# Editing a nanobody against a DUF2188 domain

An arginine juts from a helix of the target, a DUF2188 domain-containing protein from Erythrobacteraceae, beside a strand rich in glutamates. The binder is a nanobody that meets both features. Every structure and outcome here is a computed prediction, untested by experiment.

Target: MHQYCLVTRDAGGKQVAEIEFECLSIAGALDKAKTRLRGSKAELYEDGRPVCSMELVAHTGAWLIGSP

Starting nanobody: QVQLVESGGGLVQAGGSLRLACIASGRTFSIDAMAWFRQAPGKEREFVAAIVINDNFLYYGESVKGRFTISRDNAKNTVYLQMNRLKPEDTAVYFCAAVDDTDGDAVDESDFDFWGQGTQVTVSS

Here is the predicted structure of the unmutated complex.
Amino acid sequence: MHQYCLVTRDAGGKQVAEIEFECLSIAGALDKAKTRLRGSKAELYEDGRPVCSMELVAHTGAWLIGSP
Amino acid sequence: QVQLVESGGGLVQAGGSLRLACIASGRTFSIDAMAWFRQAPGKEREFVAAIVINDNFLYYGESVKGRFTISRDNAKNTVYLQMNRLKPEDTAVYFCAAVDDTDGDAVDESDFDFWGQGTQVTVSS
């Protein structure tokens, strides 16, 4: 089990919320994030370490996963 | 119907701690999320923290991150807010809120259908 944190931001870059949850893996954490996020951007952390960025691709509903 | 009752508010000096509790009763089996909001005099109500029960997702507002912790007693439809390192700007009436169905970002007051009466927290300098 690892502690995950999502820092979510709106399209203008303003932090909207910080979400904490536990998950067994990064892949599981990303799956949970994709089902819950309504914002445009998020940063994923595992046990306090940056893992990746997430950005919703406009008009597609798909998430782009990038570097921290 | 869902009824929410807050407790644990009071007067505390800056740097101190308080623990709020919110007990849900009534038709609680369908509650999907519970949250804390606060309202200081002359200000709009502000999101503090929320828990999405089935996923155990914990949401925190930026101003309280690292100082406040939301938790739930699984056996008792009760949600707690542990407030540490309190500051005078944390002075507000704290409201518990709940909703049957949330679709993710449970951080806006419009996402919540059921509300408690509020409990006063006063932090003196």

Numbering is sequential along each chain. That arginine is the target's R36, and the strand carries E18, E20 and E22. The binder pairs its backbone with this strand through CDR2 and the adjoining framework, while CDR3 reaches the target's R38. Each variant is compared with the best so far, called the working design.

## V52W

The binder's V52, in CDR2, rests against the target's R36. Is V52W predicted to bind more strongly than the working design?

No, more weakly, and it has no reliable placement on the target. Tryptophan can stack with arginine, but its bulk may not fit here.

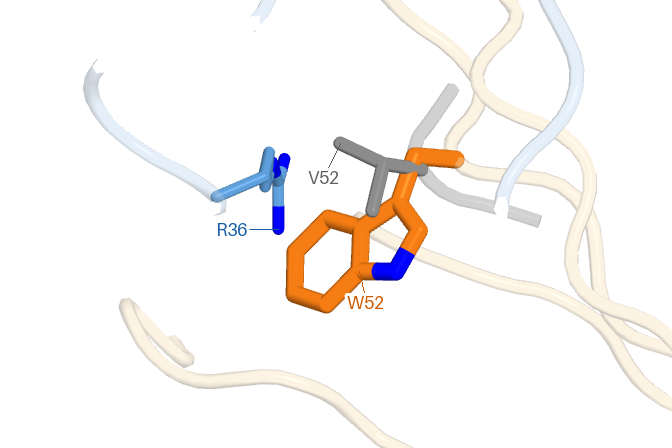
V52W beside the target's R36, with the old side chain gray, the new one orange and target residues blue. Only one of the repeated predictions is pictured each time, with dashes for its possible hydrogen bonds; some don't hold up in repeat predictions, and the text doesn't count them.

## L58R

The binder's L58, in CDR2, lies against the target's E20 and hydrogen bonds with it backbone to backbone. Would L58R be expected to raise or lower binding?

Raise it, most likely. Arginine keeps those contacts and adds salt bridges to the target's E20 and E22, so a long, positive side chain seems to suit this acidic strand. L58R joins the working design.

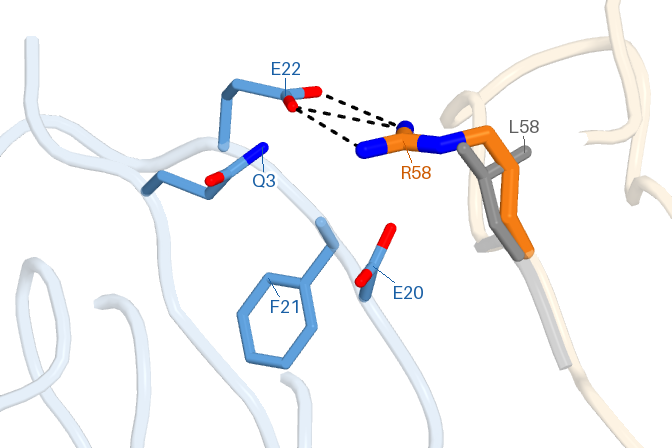
L58R with the target's E20, F21 and E22.

## D103R

The binder's D103, in CDR3, began in a salt bridge with the target's R38 but now only grazes it. What's the predicted verdict on D103R?

No real change, so D103 stays. Arginine also just grazes R38. Elsewhere, the binder's T102 and D105 gain hydrogen bonds to the target's R36, and its D111 pairs with R38, suggesting a loop that can rearrange.

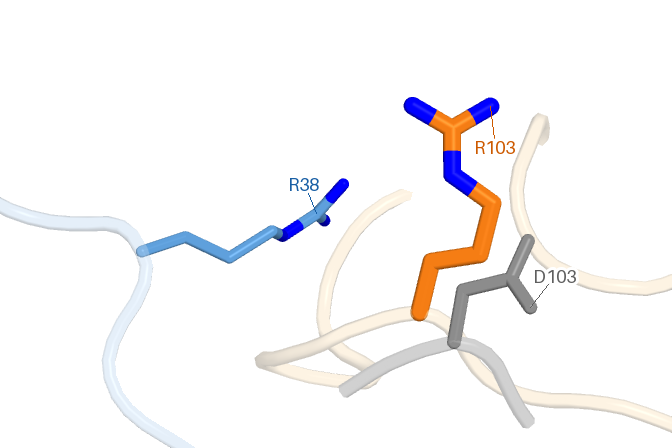
D103R near the target's R38.

## R58T

The binder's R58 pairs backbones with the target's E20 and forms salt bridges to E20 and E22. Is R58T a stronger binder in the prediction?

No, far weaker, with no dependable bound structure. Threonine is at home in strands, but probably lacks the reach and charge to engage the glutamates.

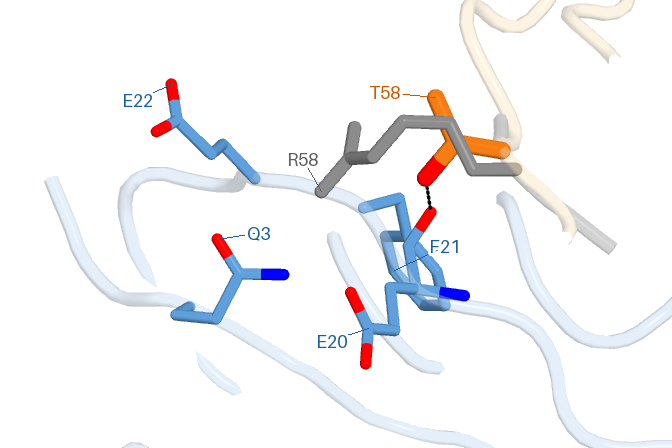
R58T with the target's E20 and E22.

## D55G

The binder's D55, in CDR2, forms a salt bridge with the target's R36. Should D55G raise or lower predicted binding?

Raise it, most likely. Glycine only brushes the target's F21 and K32, while the binder's Y59 gains contact with A17. Removing the side chain may let the loop settle against the helix, outweighing the lost bridge. D55G is carried forward.

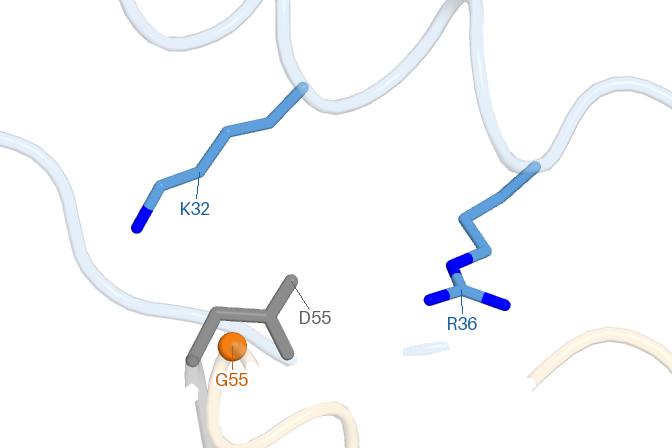
D55G near the target's K32 and R36.

## R58I

The binder's R58 still lies along the target's E20, with its salt bridge now to E22 alone. What's the computed verdict on R58I?

Unfavorable: much weaker binding, and no trustworthy pose. The starting leucine did dock, so lost charge may not be the whole story. Isoleucine's branch next to the backbone could fit poorly.

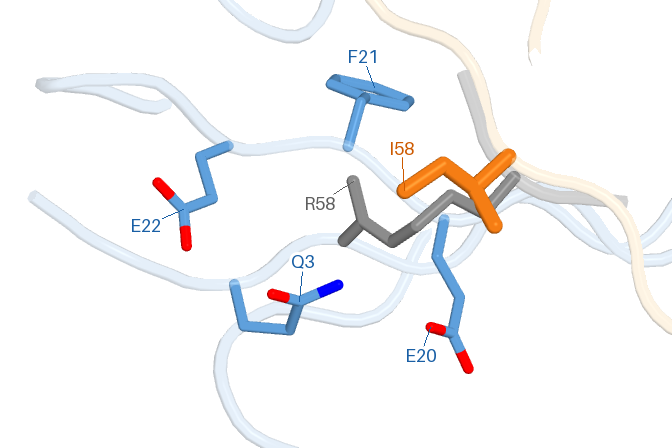
R58I with the target's E20 and E22.

## R58V

Valine now replaces the binder arginine that spans the target's E20 and E22. Is R58V predicted to be stronger than the working design?

No, far weaker, and its position on the target is uncertain. Like threonine and isoleucine, valine branches early and offers no positive charge, which plausibly explains their shared result.

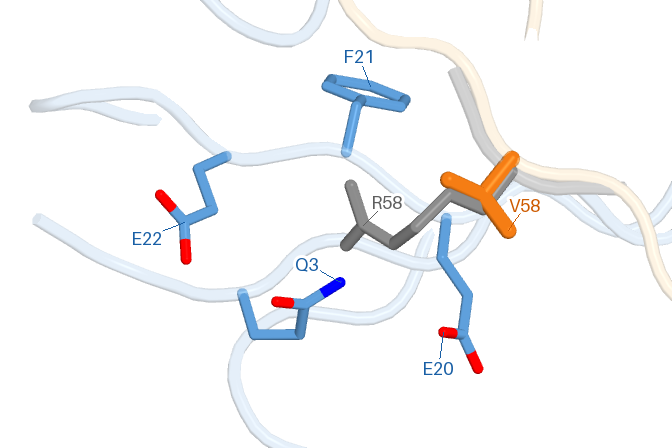
R58V with the target's E20 and E22.

## F57D

The binder's F57, in CDR2, nestles among the target's I19, F21, K32 and R36, where strand meets helix. Would F57D be expected to raise or lower binding?

Lower it sharply, with no credible docking. Although K32 and R36 are positive, the ring probably relies on their carbon chains and on I19 and F21, a surface that a small, charged aspartate cannot cover.

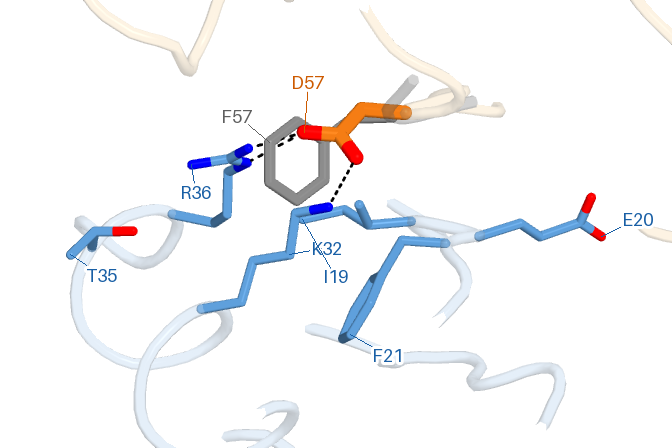
F57D among the target's I19, F21, K32 and R36.

## R58E

This edit reverses the charge of the binder's R58, which bridges to the target's E22 and leans on E20. What's the modelled verdict on R58E?

Unfavorable: far weaker binding, without a convincing pose. A glutamate facing these glutamates likely turns attraction into repulsion.

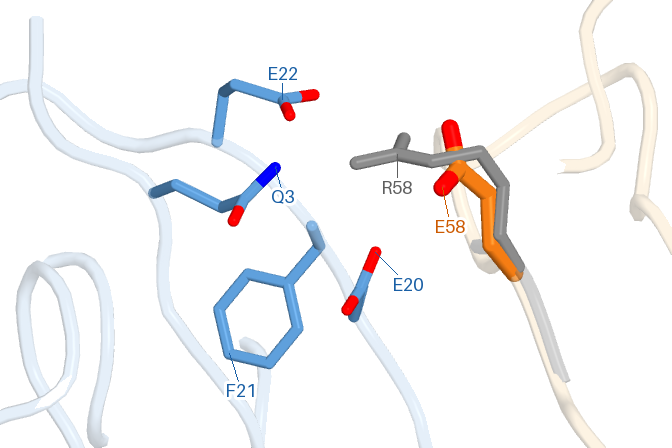
R58E laid onto the earlier design's pose, with the target's E20 and E22.

## A106P

The binder's A106, in CDR3, makes no lasting contact with the target. Is A106P predicted to bind more strongly?

Yes, far more strongly. Proline only skims the target's R36, but the interface shifts. The binder's G55 backbone hydrogen bonds to K32, its Y59 trades contact with A17 for a hydrogen bond to R36, and its D105 moves from R38 to A17. The binder's Y60 loses its backbone bond with E18.

Proline restricts the backbone, so it may hold CDR3 in a shape that suits the site. A106P enters the working design.

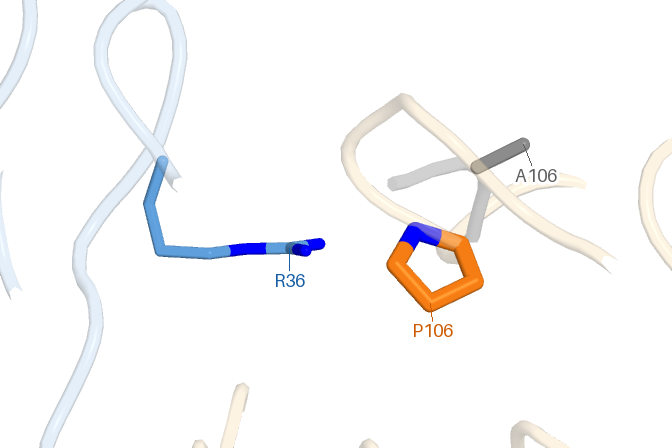
A106P near the target's R36.

## G104S

The binder's G104, in CDR3, hydrogen bonds through its backbone to the target's R36. Would G104S be expected to raise or lower binding?

Neither; it would likely leave binding unchanged. Serine keeps the same bond, which needs no side chain, and its hydroxyl appears to add little. G104 is retained.

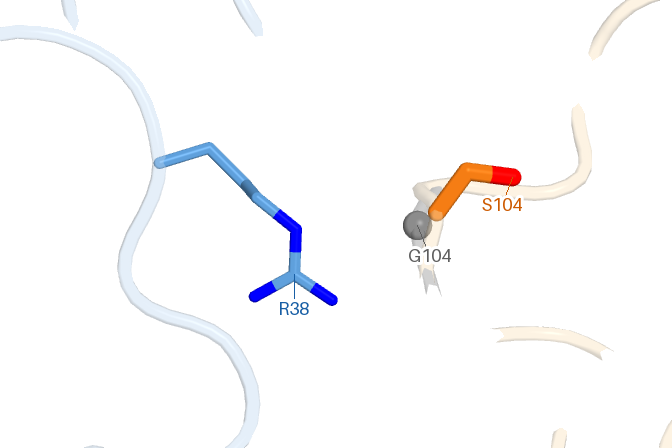
G104S with the target's R38 nearby.

## G55L

The binder's G55 makes a backbone hydrogen bond to the target's K32. What's the predicted verdict on G55L?

Unfavorable: weaker binding. Leucine gives up that bond and presses against the target's R36, as does the binder's V52, while Y59 loses its hydrogen bond to R36. Since glycine outranks both aspartate and leucine, this spot seems to need room or backbone freedom.

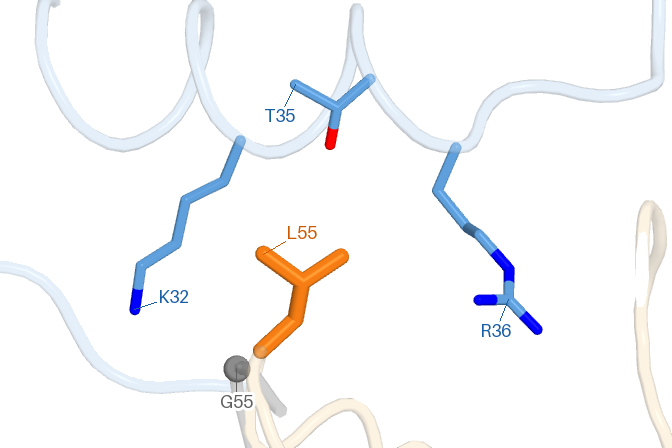
G55L beside the target's K32, T35 and R36.

## R58Q

The binder's R58 runs past the target's E20 to form its salt bridge with E22. Is R58Q computed to be stronger than the working design?

No, weaker. Glutamine preserves the E20 contacts but makes only a neutral hydrogen bond to E22, and the binder's N56 loses its own bond to E22. A long polar side chain apparently holds the pose without fully replacing the charge.

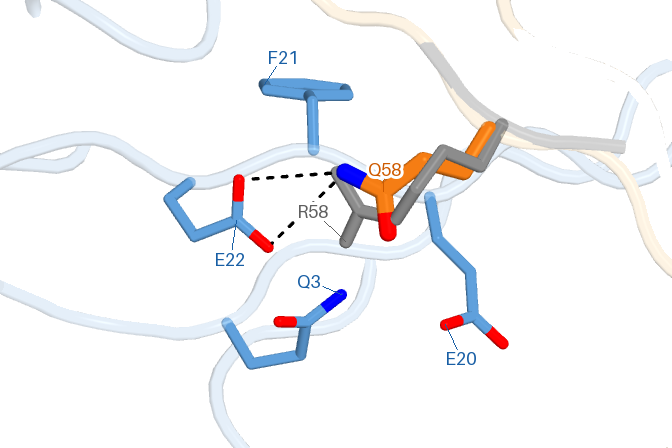
R58Q with the target's E20 and E22.

## R58W

Here tryptophan replaces the binder's R58, which touches the target's E20 and E22. Should R58W raise or lower predicted binding?

Lower it greatly. Tryptophan keeps the backbone pairing, adds a hydrogen bond to E20 and spreads over E20, F21 and E22, while the binder's D105 gains salt bridges to R36 and R38. But the E22 salt bridge goes, along with the binder's contacts from N56 to E22, Y59 to R36 and Y60 to E20. The uncharged ring may unsettle its neighbours.

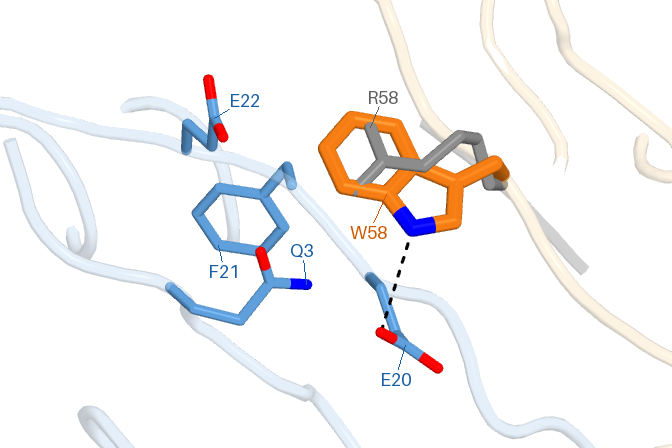
R58W with the target's E20, F21 and E22.

## P106D

The binder's P106 makes only glancing contact with the target's R36. What's the expected verdict on P106D?

Unfavorable: much weaker binding. Aspartate finds no stable partner. The binder's R58 regains a salt bridge to E20, but backbone bonds vanish from its G55 to K32, D103 to R38 and G104 to R36. This fits the idea that proline helps by shaping the loop.

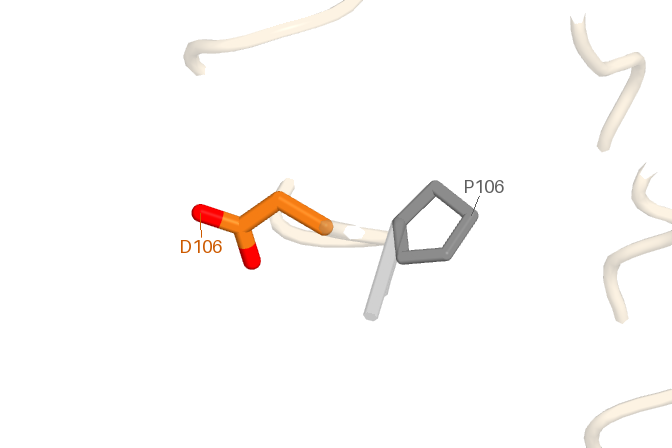
P106D with the old binder laid onto the new pose and no target residue close enough to draw.

## F57L

The ring of the binder's F57 contacts the target's I19, F21, K32 and R36. Is F57L predicted to be the stronger binder?

No, far weaker. Leucine reaches F21 and R36 but not I19 or K32. The binder also loses G55's bond to K32 and D105's contact with A17. Being hydrophobic seems insufficient without the breadth of the ring.

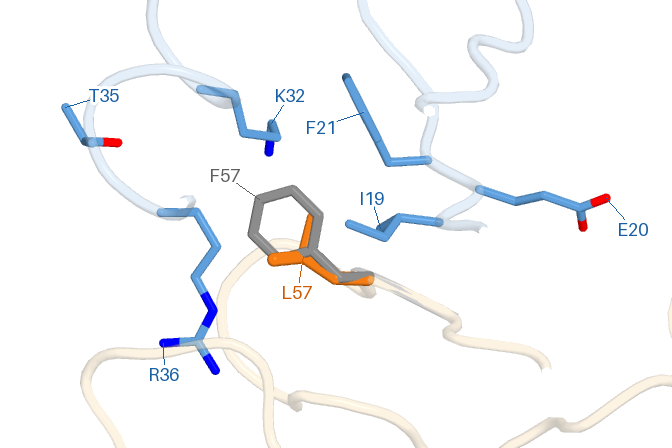
F57L among the target's I19, F21, K32 and R36.

## R58G

Glycine removes the side chain with which the binder's R58 engages the target's E20 and E22. Would R58G be expected to raise or lower binding?

Lower it steeply, leaving no well-defined complex. Backbone pairing remains possible in principle, but a more flexible chain with no side-chain support probably cannot sustain it.

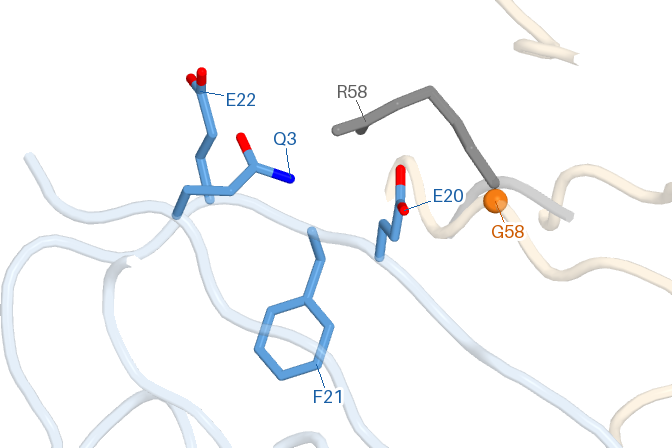
R58G with the target's E20 and E22.

## What this target wants

The best design overall carries L58R, D55G and A106P. It is predicted to bind far better than the start, with a confidently modelled interface.

Final nanobody: QVQLVESGGGLVQAGGSLRLACIASGRTFSIDAMAWFRQAPGKEREFVAAIVINGNFRYYGESVKGRFTISRDNAKNTVYLQMNRLKPEDTAVYFCAAVDDTDGDPVDESDFDFWGQGTQVTVSS

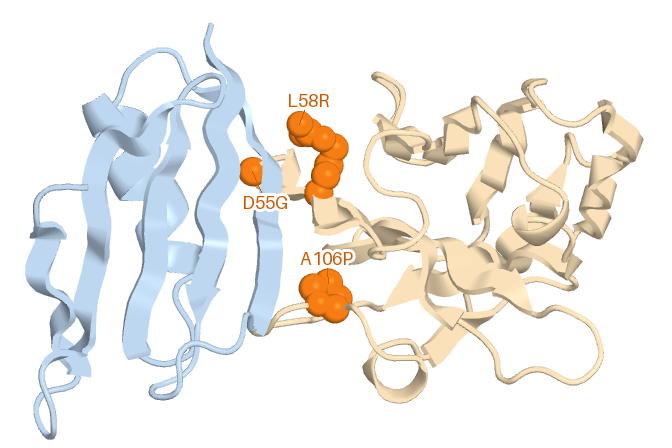
The final complex, with the target pale blue, the binder pale orange and side chains that differ from the start as orange spheres.

The predictions favor a CDR2 that pairs backbones with the target's E20. Binder position 58 does best with arginine, long and positive enough to bridge to E22, and position 57 with phenylalanine, covering I19, F21, K32 and R36. Glycine is preferred at 55, where the backbone meets K32. The binder's N56, Y59, Y60 and K65 lend support at the target's E22, R36, E20 and E18 respectively.

In CDR3, the predictions favor proline at 106, probably for loop shape. Binder positions 103 and 104 bond to the target's R38 and R36 through their backbones, and each tolerated the edit tried there.

They argue against tryptophan at 52, aspartate or leucine at 55 and 57, and aspartate at 106. At 58, neutral glutamine falls short, and acidic, aromatic or early-branching side chains and glycine fare far worse.